The starting design is a 66-residue minibinder that rests against a largely helical surface of its target, an archaeal HEPN domain-containing protein. Structures and effects on binding are all computed, and none has been tested by experiment.

Target sequence: MKKEDHINAYNEHRDTLNWAINKGTSKSQRTIGIHASRAIIELFSAYLHEKSLISIGFQINHRWFKSDKVSERFPDFELKDLIIKKLIDLELLAENLIYGSPKKEDEIKNILKKFNEIERMLINIIKENER

Starting binder sequence: MSKKEQLKEALKKYDDAVLEPKSVKKEILEKFKELAEEYDIDEIKKDVVLYAFYSMIDQLLKEVEN

On the binder's first helix, Asp15 and Asp16 form salt bridges with the target's Arg120 and Lys113, respectively. In the following loop, Val18 and Leu19 lie against target Lys109 and nearby residues. The binder's fourth helix supplies the rest: Val48 touches target Leu79, Tyr51 and Ser55 hydrogen-bond to target Glu128 and Asn124, and Ala52, Phe53 and Met56 gather around target Arg120.

Each variant is made from the running best, initially this design, and compared with it. Substitutions are always in the binder and are discarded unless noted.

What happens when Val48 changes to Phe and Met56 to Leu?

Result: The variant is predicted to bind more tightly and becomes the running best. Phe48 keeps valine's contact with target Leu79 and also reaches Met121, Asn124 and Ile125. Leu56 sits against target Arg120 and Ile123, as methionine did. The ring's better coverage of a mostly nonpolar patch is a plausible cause, though the substitutions are not tested separately.

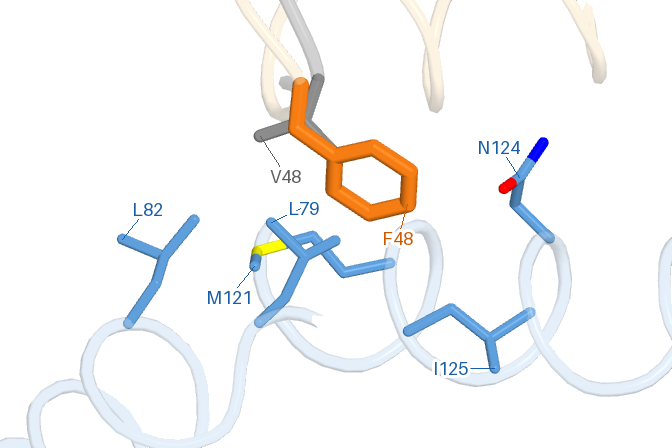
Val48 to Phe, with the old side chain in gray, the new one in orange, and target Leu79, Leu82, Met121, Asn124 and Ile125 in blue. These views use one predicted model apiece and draw its polar contacts as dashes; the text counts only contacts that most of the models share.

How does Val18 to Ile fare together with Phe48 to Ser?

Result: Predicted binding is much weaker. Ile18 retains target Lys109 and Leu112 but loses Lys113. Ser48 only grazes target Leu79, Leu82 and Met121. Losing the ring probably leaves that patch poorly covered, although the loop change may contribute.

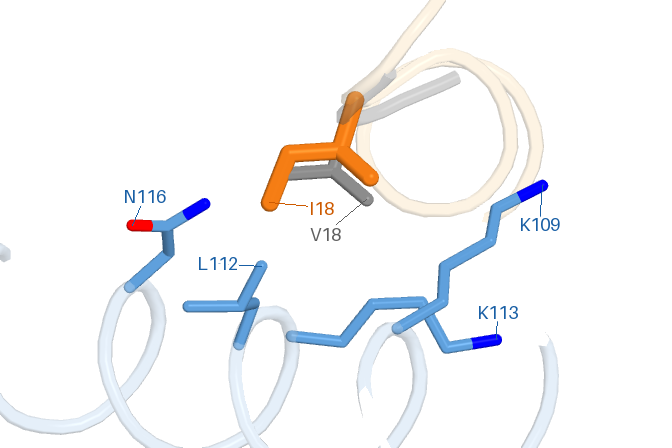
Val18 to Ile, beside target Lys109, Leu112, Lys113 and Asn116.

What if Asp16 to Glu accompanies Phe48 to Ser?

Result: By the model, this variant is far less likely to bind. It has no reliable pose, so its contacts cannot be read. Glutamate preserves the charge that pairs with target Lys113, but is longer. Ser48 is common to this variant and the previous one, making it the stronger suspect.

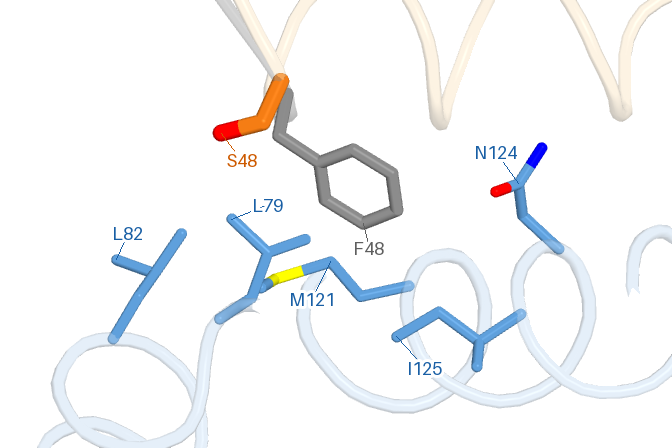
Phe48 to Ser, laid onto the earlier pose near target Leu79, Met121 and Ile125.

What follows from Leu11 to Tyr and Asp15 to Ser in the first helix?

Result: The pair is predicted to impair binding severely, and the binder's placement becomes uncertain. Asp15 lay against target Lys113 and paired with Arg120, a salt bridge that neutral serine cannot make. Leu11 only brushed that arginine, but a bulky tyrosine could also be disruptive.

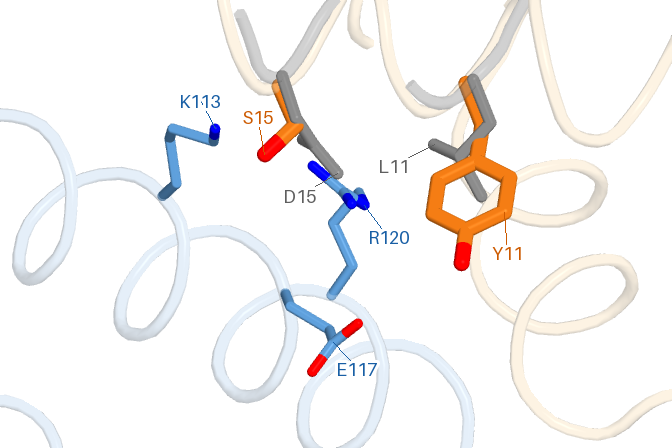
Asp15 to Ser and Leu11 to Tyr, laid onto the earlier pose near target Lys113, Glu117 and Arg120.

What is the effect of Phe48 to Asn with Leu56 to Met?

Result: The variant is predicted to bind far more weakly, with no dependable pose. Methionine already fitted against target Arg120 and Ile123 in the starting design. Suspicion therefore falls on asparagine, which is small and polar for the surface around target Leu79 and Met121.

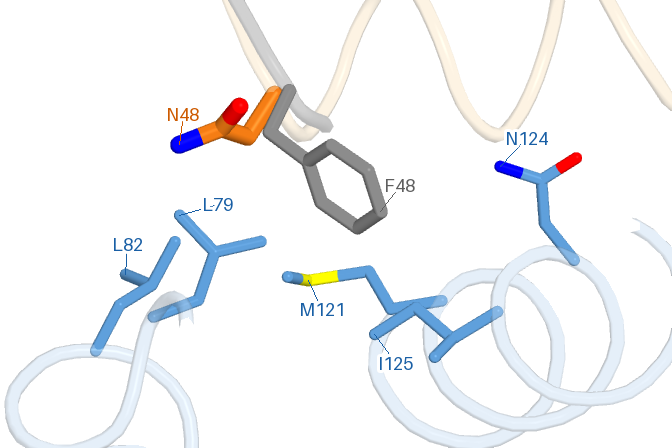
Phe48 to Asn, beside target Leu79, Leu82, Met121, Asn124 and Ile125.

How do Val49 to His and Leu60 to Arg affect the fourth helix's fit?

Result: Binding is predicted to suffer greatly. His49 only skims target Glu117, which valine rested against. Leu60 hardly met target Arg120, whereas Arg60 hydrogen-bonds to target Tyr10 and forms a salt bridge with Glu119, but also approaches the like-charged Arg14. Meanwhile, binder Phe48 loses target Leu79, and binder Tyr51 loses its bond to target Glu128. The new polar contacts apparently do not repay these costs.

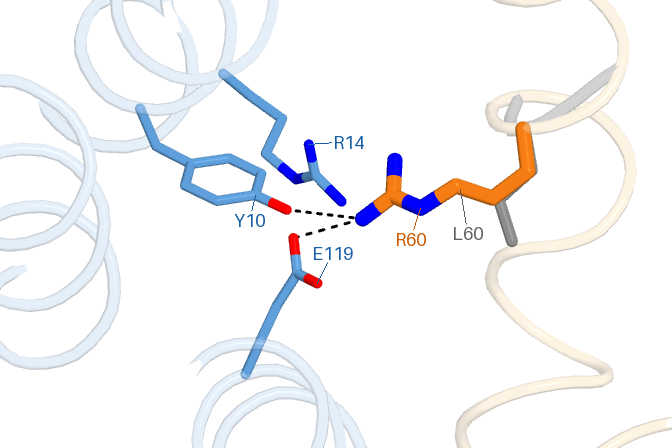
Leu60 to Arg, with the old binder laid onto the new pose near target Tyr10, Arg14 and Glu119.

What does Leu11 to Ile do on its own?

Result: The model makes this variant much less likely to bind. Either side chain only brushes target Arg120, so the direct contacts do not explain the drop. Elsewhere, binder Phe48 loses target Asn124 and binder Val49 loses target Glu117. Isoleucine branches close to the backbone and may alter how the binder's helices sit together.

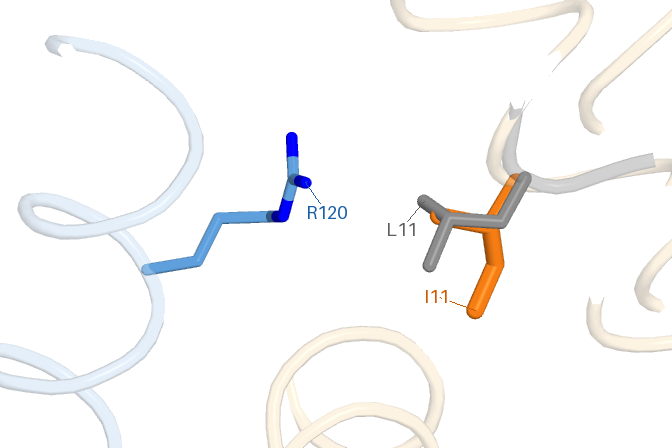
Leu11 to Ile, near target Arg120.

What comes of Phe53 to Asp combined with Leu56 to Tyr?

Result: Much weaker binding is predicted, and the model cannot place the binder with confidence. Both original residues lie against target Arg120, with Leu56 also touching Ile123. Aspartate could attract the arginine but removes a broad nonpolar face, while tyrosine may crowd the leucine's space. Either could be responsible.

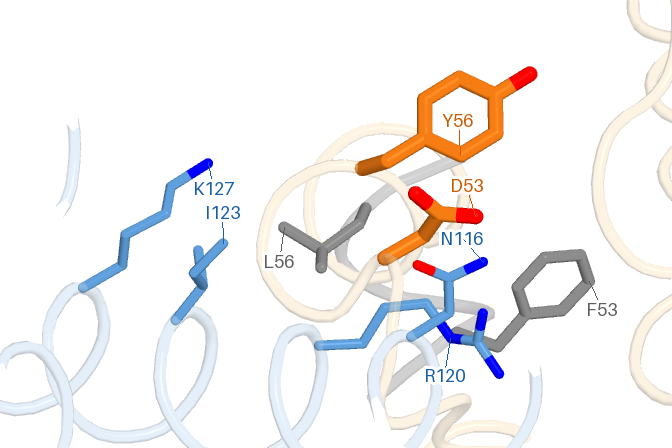
Leu56 to Tyr and Phe53 to Asp, laid onto the earlier pose near target Arg120 and Ile123.

Where does Phe48 to Trp with Leu60 to Ala lead?

Result: These substitutions are predicted to impair binding sharply. Trp48 touches the same target residues as phenylalanine, Ala60 gives up leucine's faint contact with target Arg120, and binder Val49 loses target Glu117. Such modest changes leave the size of the drop unexplained. The larger ring may fit awkwardly, or Leu60 may support the binder's fold.

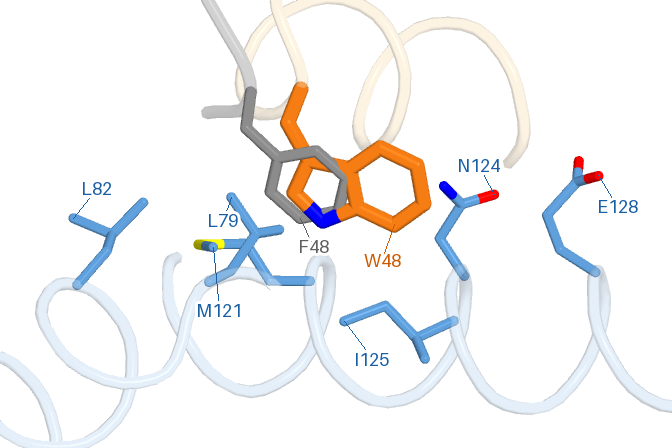
Phe48 to Trp, beside target Leu79, Met121, Asn124 and Ile125.

What happens with Leu11 to Gln and Leu19 to Ala?

Result: The variant is far less likely to bind, by the model, and its position on the target is unresolved. Leu19 lay against target Thr25, Glu105 and Lys109, a surface that alanine is probably too short to cover. Position 11 has proved sensitive by itself, however, so the glutamine may matter too.

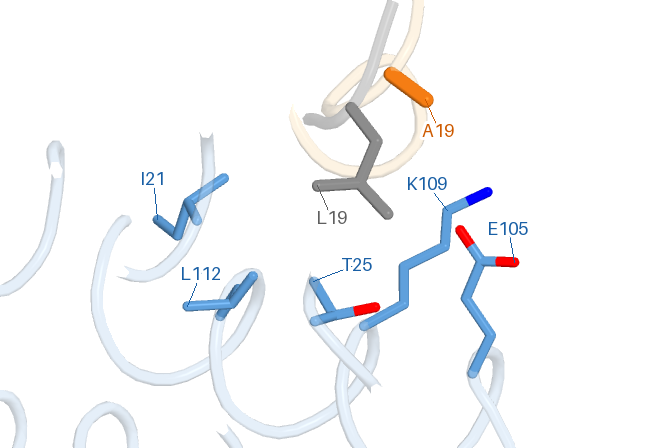
Leu19 to Ala, laid onto the earlier pose near target Thr25, Glu105 and Lys109.

How does the design respond to Asp16 to Arg?

Result: Predicted binding weakens greatly, and no trustworthy pose emerges. Asp16 made a salt bridge with target Lys113 and a hydrogen bond involving the backbone with target Lys109. Arginine brings a long, positive side chain to these lysines, which likely turns attraction into repulsion.

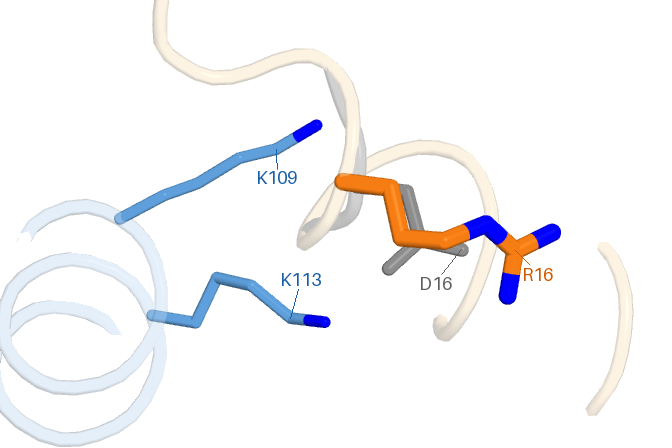
Asp16 to Arg, laid onto the earlier pose near target Lys109 and Lys113.

What does Phe53 to Val do?

Result: The variant is predicted to bind more weakly, though the loss is milder than those so far. Val53 still touches target Arg120, and binder Leu60 now rests against it too, while binder Phe48 loses target Asn124. An aromatic ring probably covers the arginine better than a small branched side chain can.

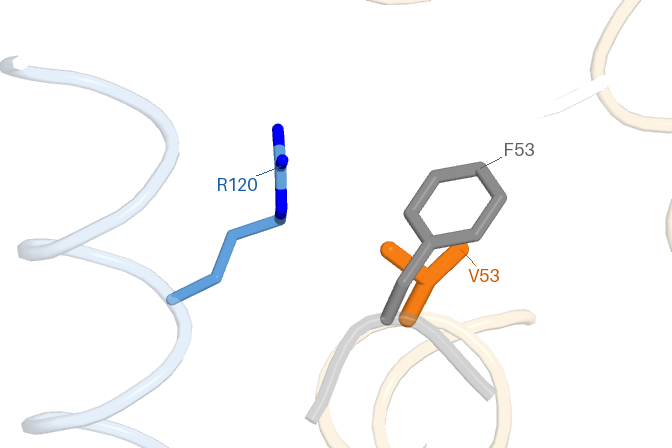
Phe53 to Val, beside target Arg120.

How does Asp16 to Tyr fare alongside Leu19 to Asp?

Result: The combination is predicted to impair binding heavily, leaving the pose in doubt. Tyr16 has no charge to pair with target Lys113. Asp19 replaces a nonpolar contact with a negative charge where leucine met target Glu105 as well as Lys109. Both changes could hurt, and their effects cannot be separated.

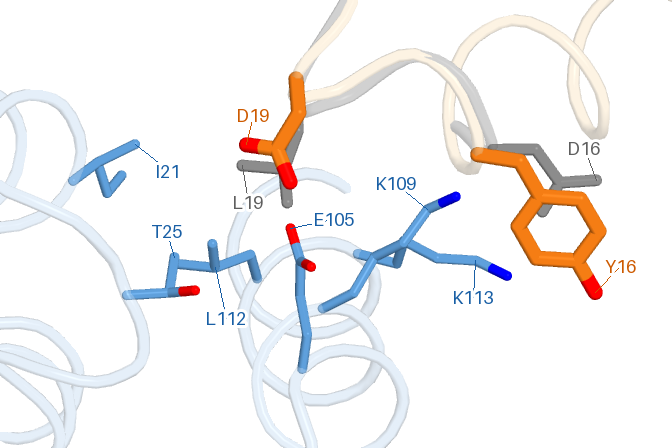
Leu19 to Asp and Asp16 to Tyr, laid onto the earlier pose near target Glu105, Lys109 and Lys113.

What about Tyr51 to His with Ser55 to Thr?

Result: By the model, binding becomes much less likely. Tyr51 lay against target Asn124 and hydrogen-bonded to Glu128, but the shorter histidine scarcely reaches the glutamate. Thr55 keeps serine's hydrogen bond to target Asn124. That points toward position 51, although threonine's extra methyl group may also disturb the fit.

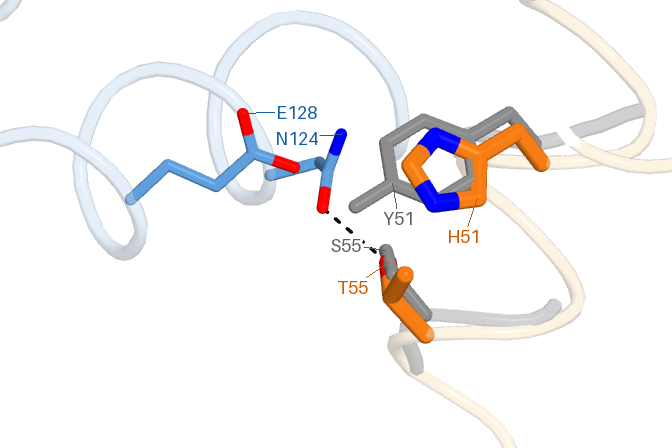
Tyr51 to His and Ser55 to Thr, beside target Asn124 and Glu128.

What is the effect of Tyr51 to Asp alone?

Result: Binding is predicted to be far weaker. Asp51 hydrogen-bonds to target Asn124, but puts a negative charge near Glu128, where tyrosine made a hydrogen bond. Binder Phe48, Val49 and Ala52 also lose contacts. Repulsion and the missing ring probably loosen this stretch of helix.

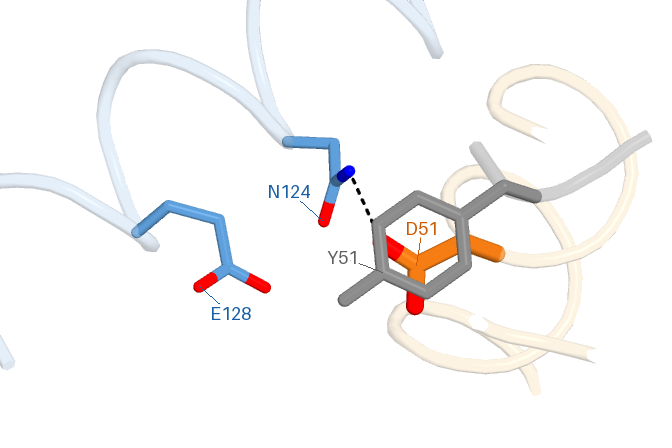
Tyr51 to Asp, beside target Asn124 and Glu128.

What does Phe48 to Tyr do?

Result: This substitution is predicted to improve binding, and the variant becomes the running best. The ring still lies against target Leu79 and Met121, and Tyr48 adds hydrogen bonds to target Asn124, Glu128 and the backbone of Ile125. Binder Val18 loses target Leu112, while binder Ser55 gains a backbone hydrogen bond with target Lys127. Tyrosine seems to suit a nonpolar patch with a polar rim, since it adds a hydroxyl without giving up the ring.

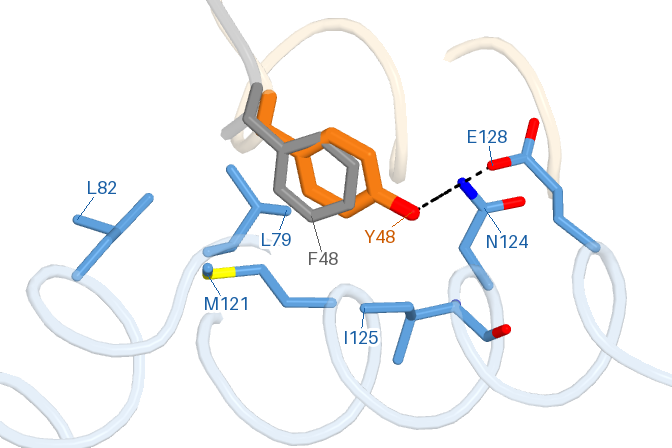
Phe48 to Tyr, beside target Leu79, Met121, Asn124, Ile125 and Glu128.

What follows from Tyr48 to Arg with Leu56 to Tyr?

Result: The variant is predicted to bind much more weakly, and the model settles on no clear arrangement. Arginine can donate hydrogen bonds, but replaces the ring against target Leu79 and Met121 with a flexible, charged chain. Tyr56, in place of the leucine against target Arg120 and Ile123, also appeared in an earlier variant with weak predicted binding and may share the blame.

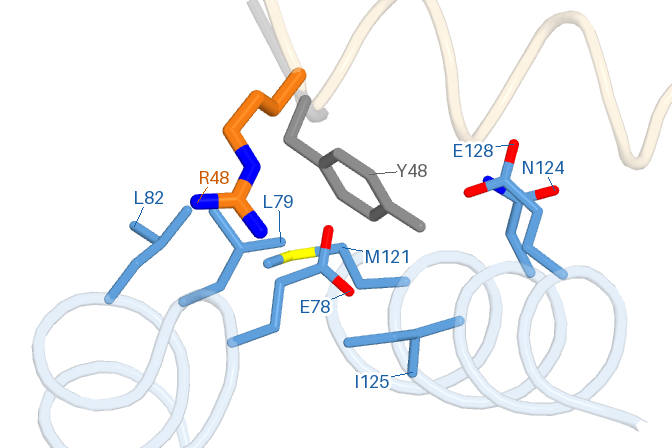
Tyr48 to Arg, laid onto the earlier pose near target Leu79, Met121 and Glu128.

How does Tyr51 to Lys fare?

Result: The model rates it far less likely to bind. Lys51 forms a salt bridge with target Glu128, replacing tyrosine's packing and hydrogen bond there. However, binder Tyr48 loses its own bond to that glutamate, and binder Val49 loses target Glu117. Since both charges do poorly at position 51, tyrosine's shape and reach probably count for more than charge pairing.

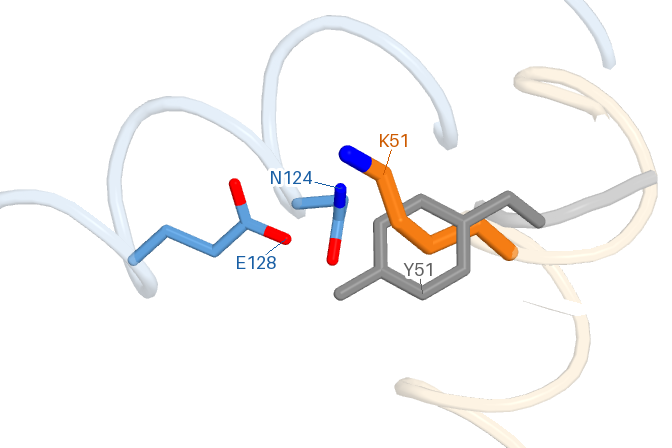
Tyr51 to Lys, beside target Asn124 and Glu128.

What happens when Asp16 changes to Lys and Ser55 to Glu?

Result: Predicted binding is greatly impaired, and the binder adopts a different pose. Lys16 leaves target Lys109 and Lys113 and only grazes Asp76 and Asp81. Glu55 keeps a hydrogen bond to target Asn124, but the backbone bond with Lys127 is gone. Charge reversal at position 16 is a likely cause, as with arginine, though Glu55 is not tested alone.

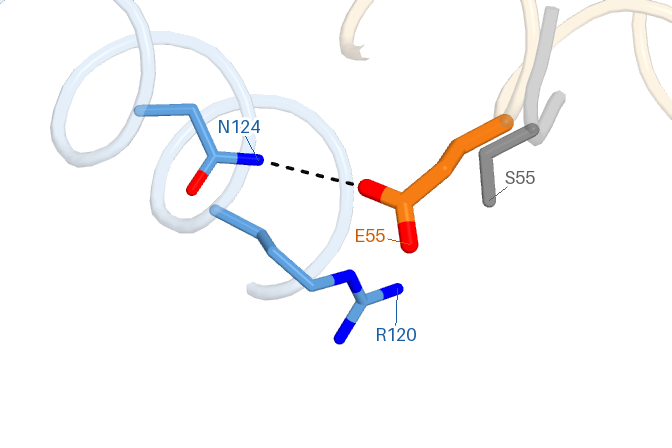
Ser55 to Glu, with the old binder laid onto the new pose near target Arg120 and Asn124.

The best design overall carries Val48 to Tyr, reached by way of Phe, and Met56 to Leu. It is predicted to bind far more tightly than the starting design, and its interface is modeled with confidence.

Final binder sequence: MSKKEQLKEALKKYDDAVLEPKSVKKEILEKFKELAEEYDIDEIKKDYVLYAFYSLIDQLLKEVEN

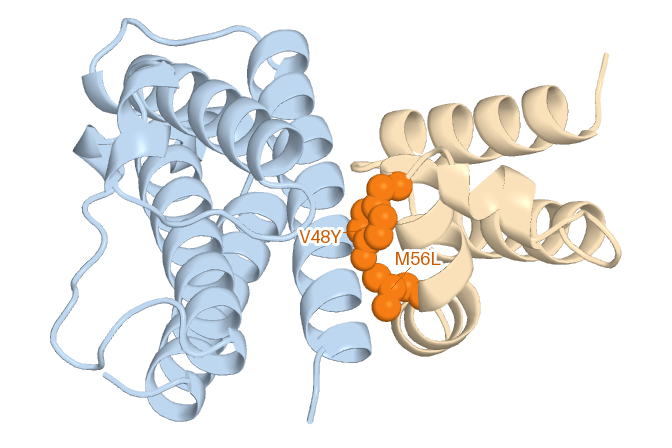
The final complex, with the target in pale blue, the binder in pale orange and the side chains that differ from the start as orange spheres.

For this target, the predictions favor tyrosine at binder position 48, with a ring to cover target Leu79 and Met121 and a hydroxyl for the polar groups beside them. They also favor tyrosine at 51, facing target Glu128, and phenylalanine over valine at 53, against target Arg120. Aspartate at 16 suits the target's lysines, and Leu11 is worth keeping despite its slight contact. Binder Asp15 and Leu56 at target Arg120, Ser55 at target Asn124, Val49 at target Glu117 and the nonpolar loop residues Val18 and Leu19 complete the interface, though these were changed only in combination.

The predictions argue against a positive charge at 16 or either charge at 51 and, less directly, against small polar residues at 48 or tyrosine at 56. Here, a new salt bridge is not expected to make up for disturbing the aromatic contacts along the fourth helix.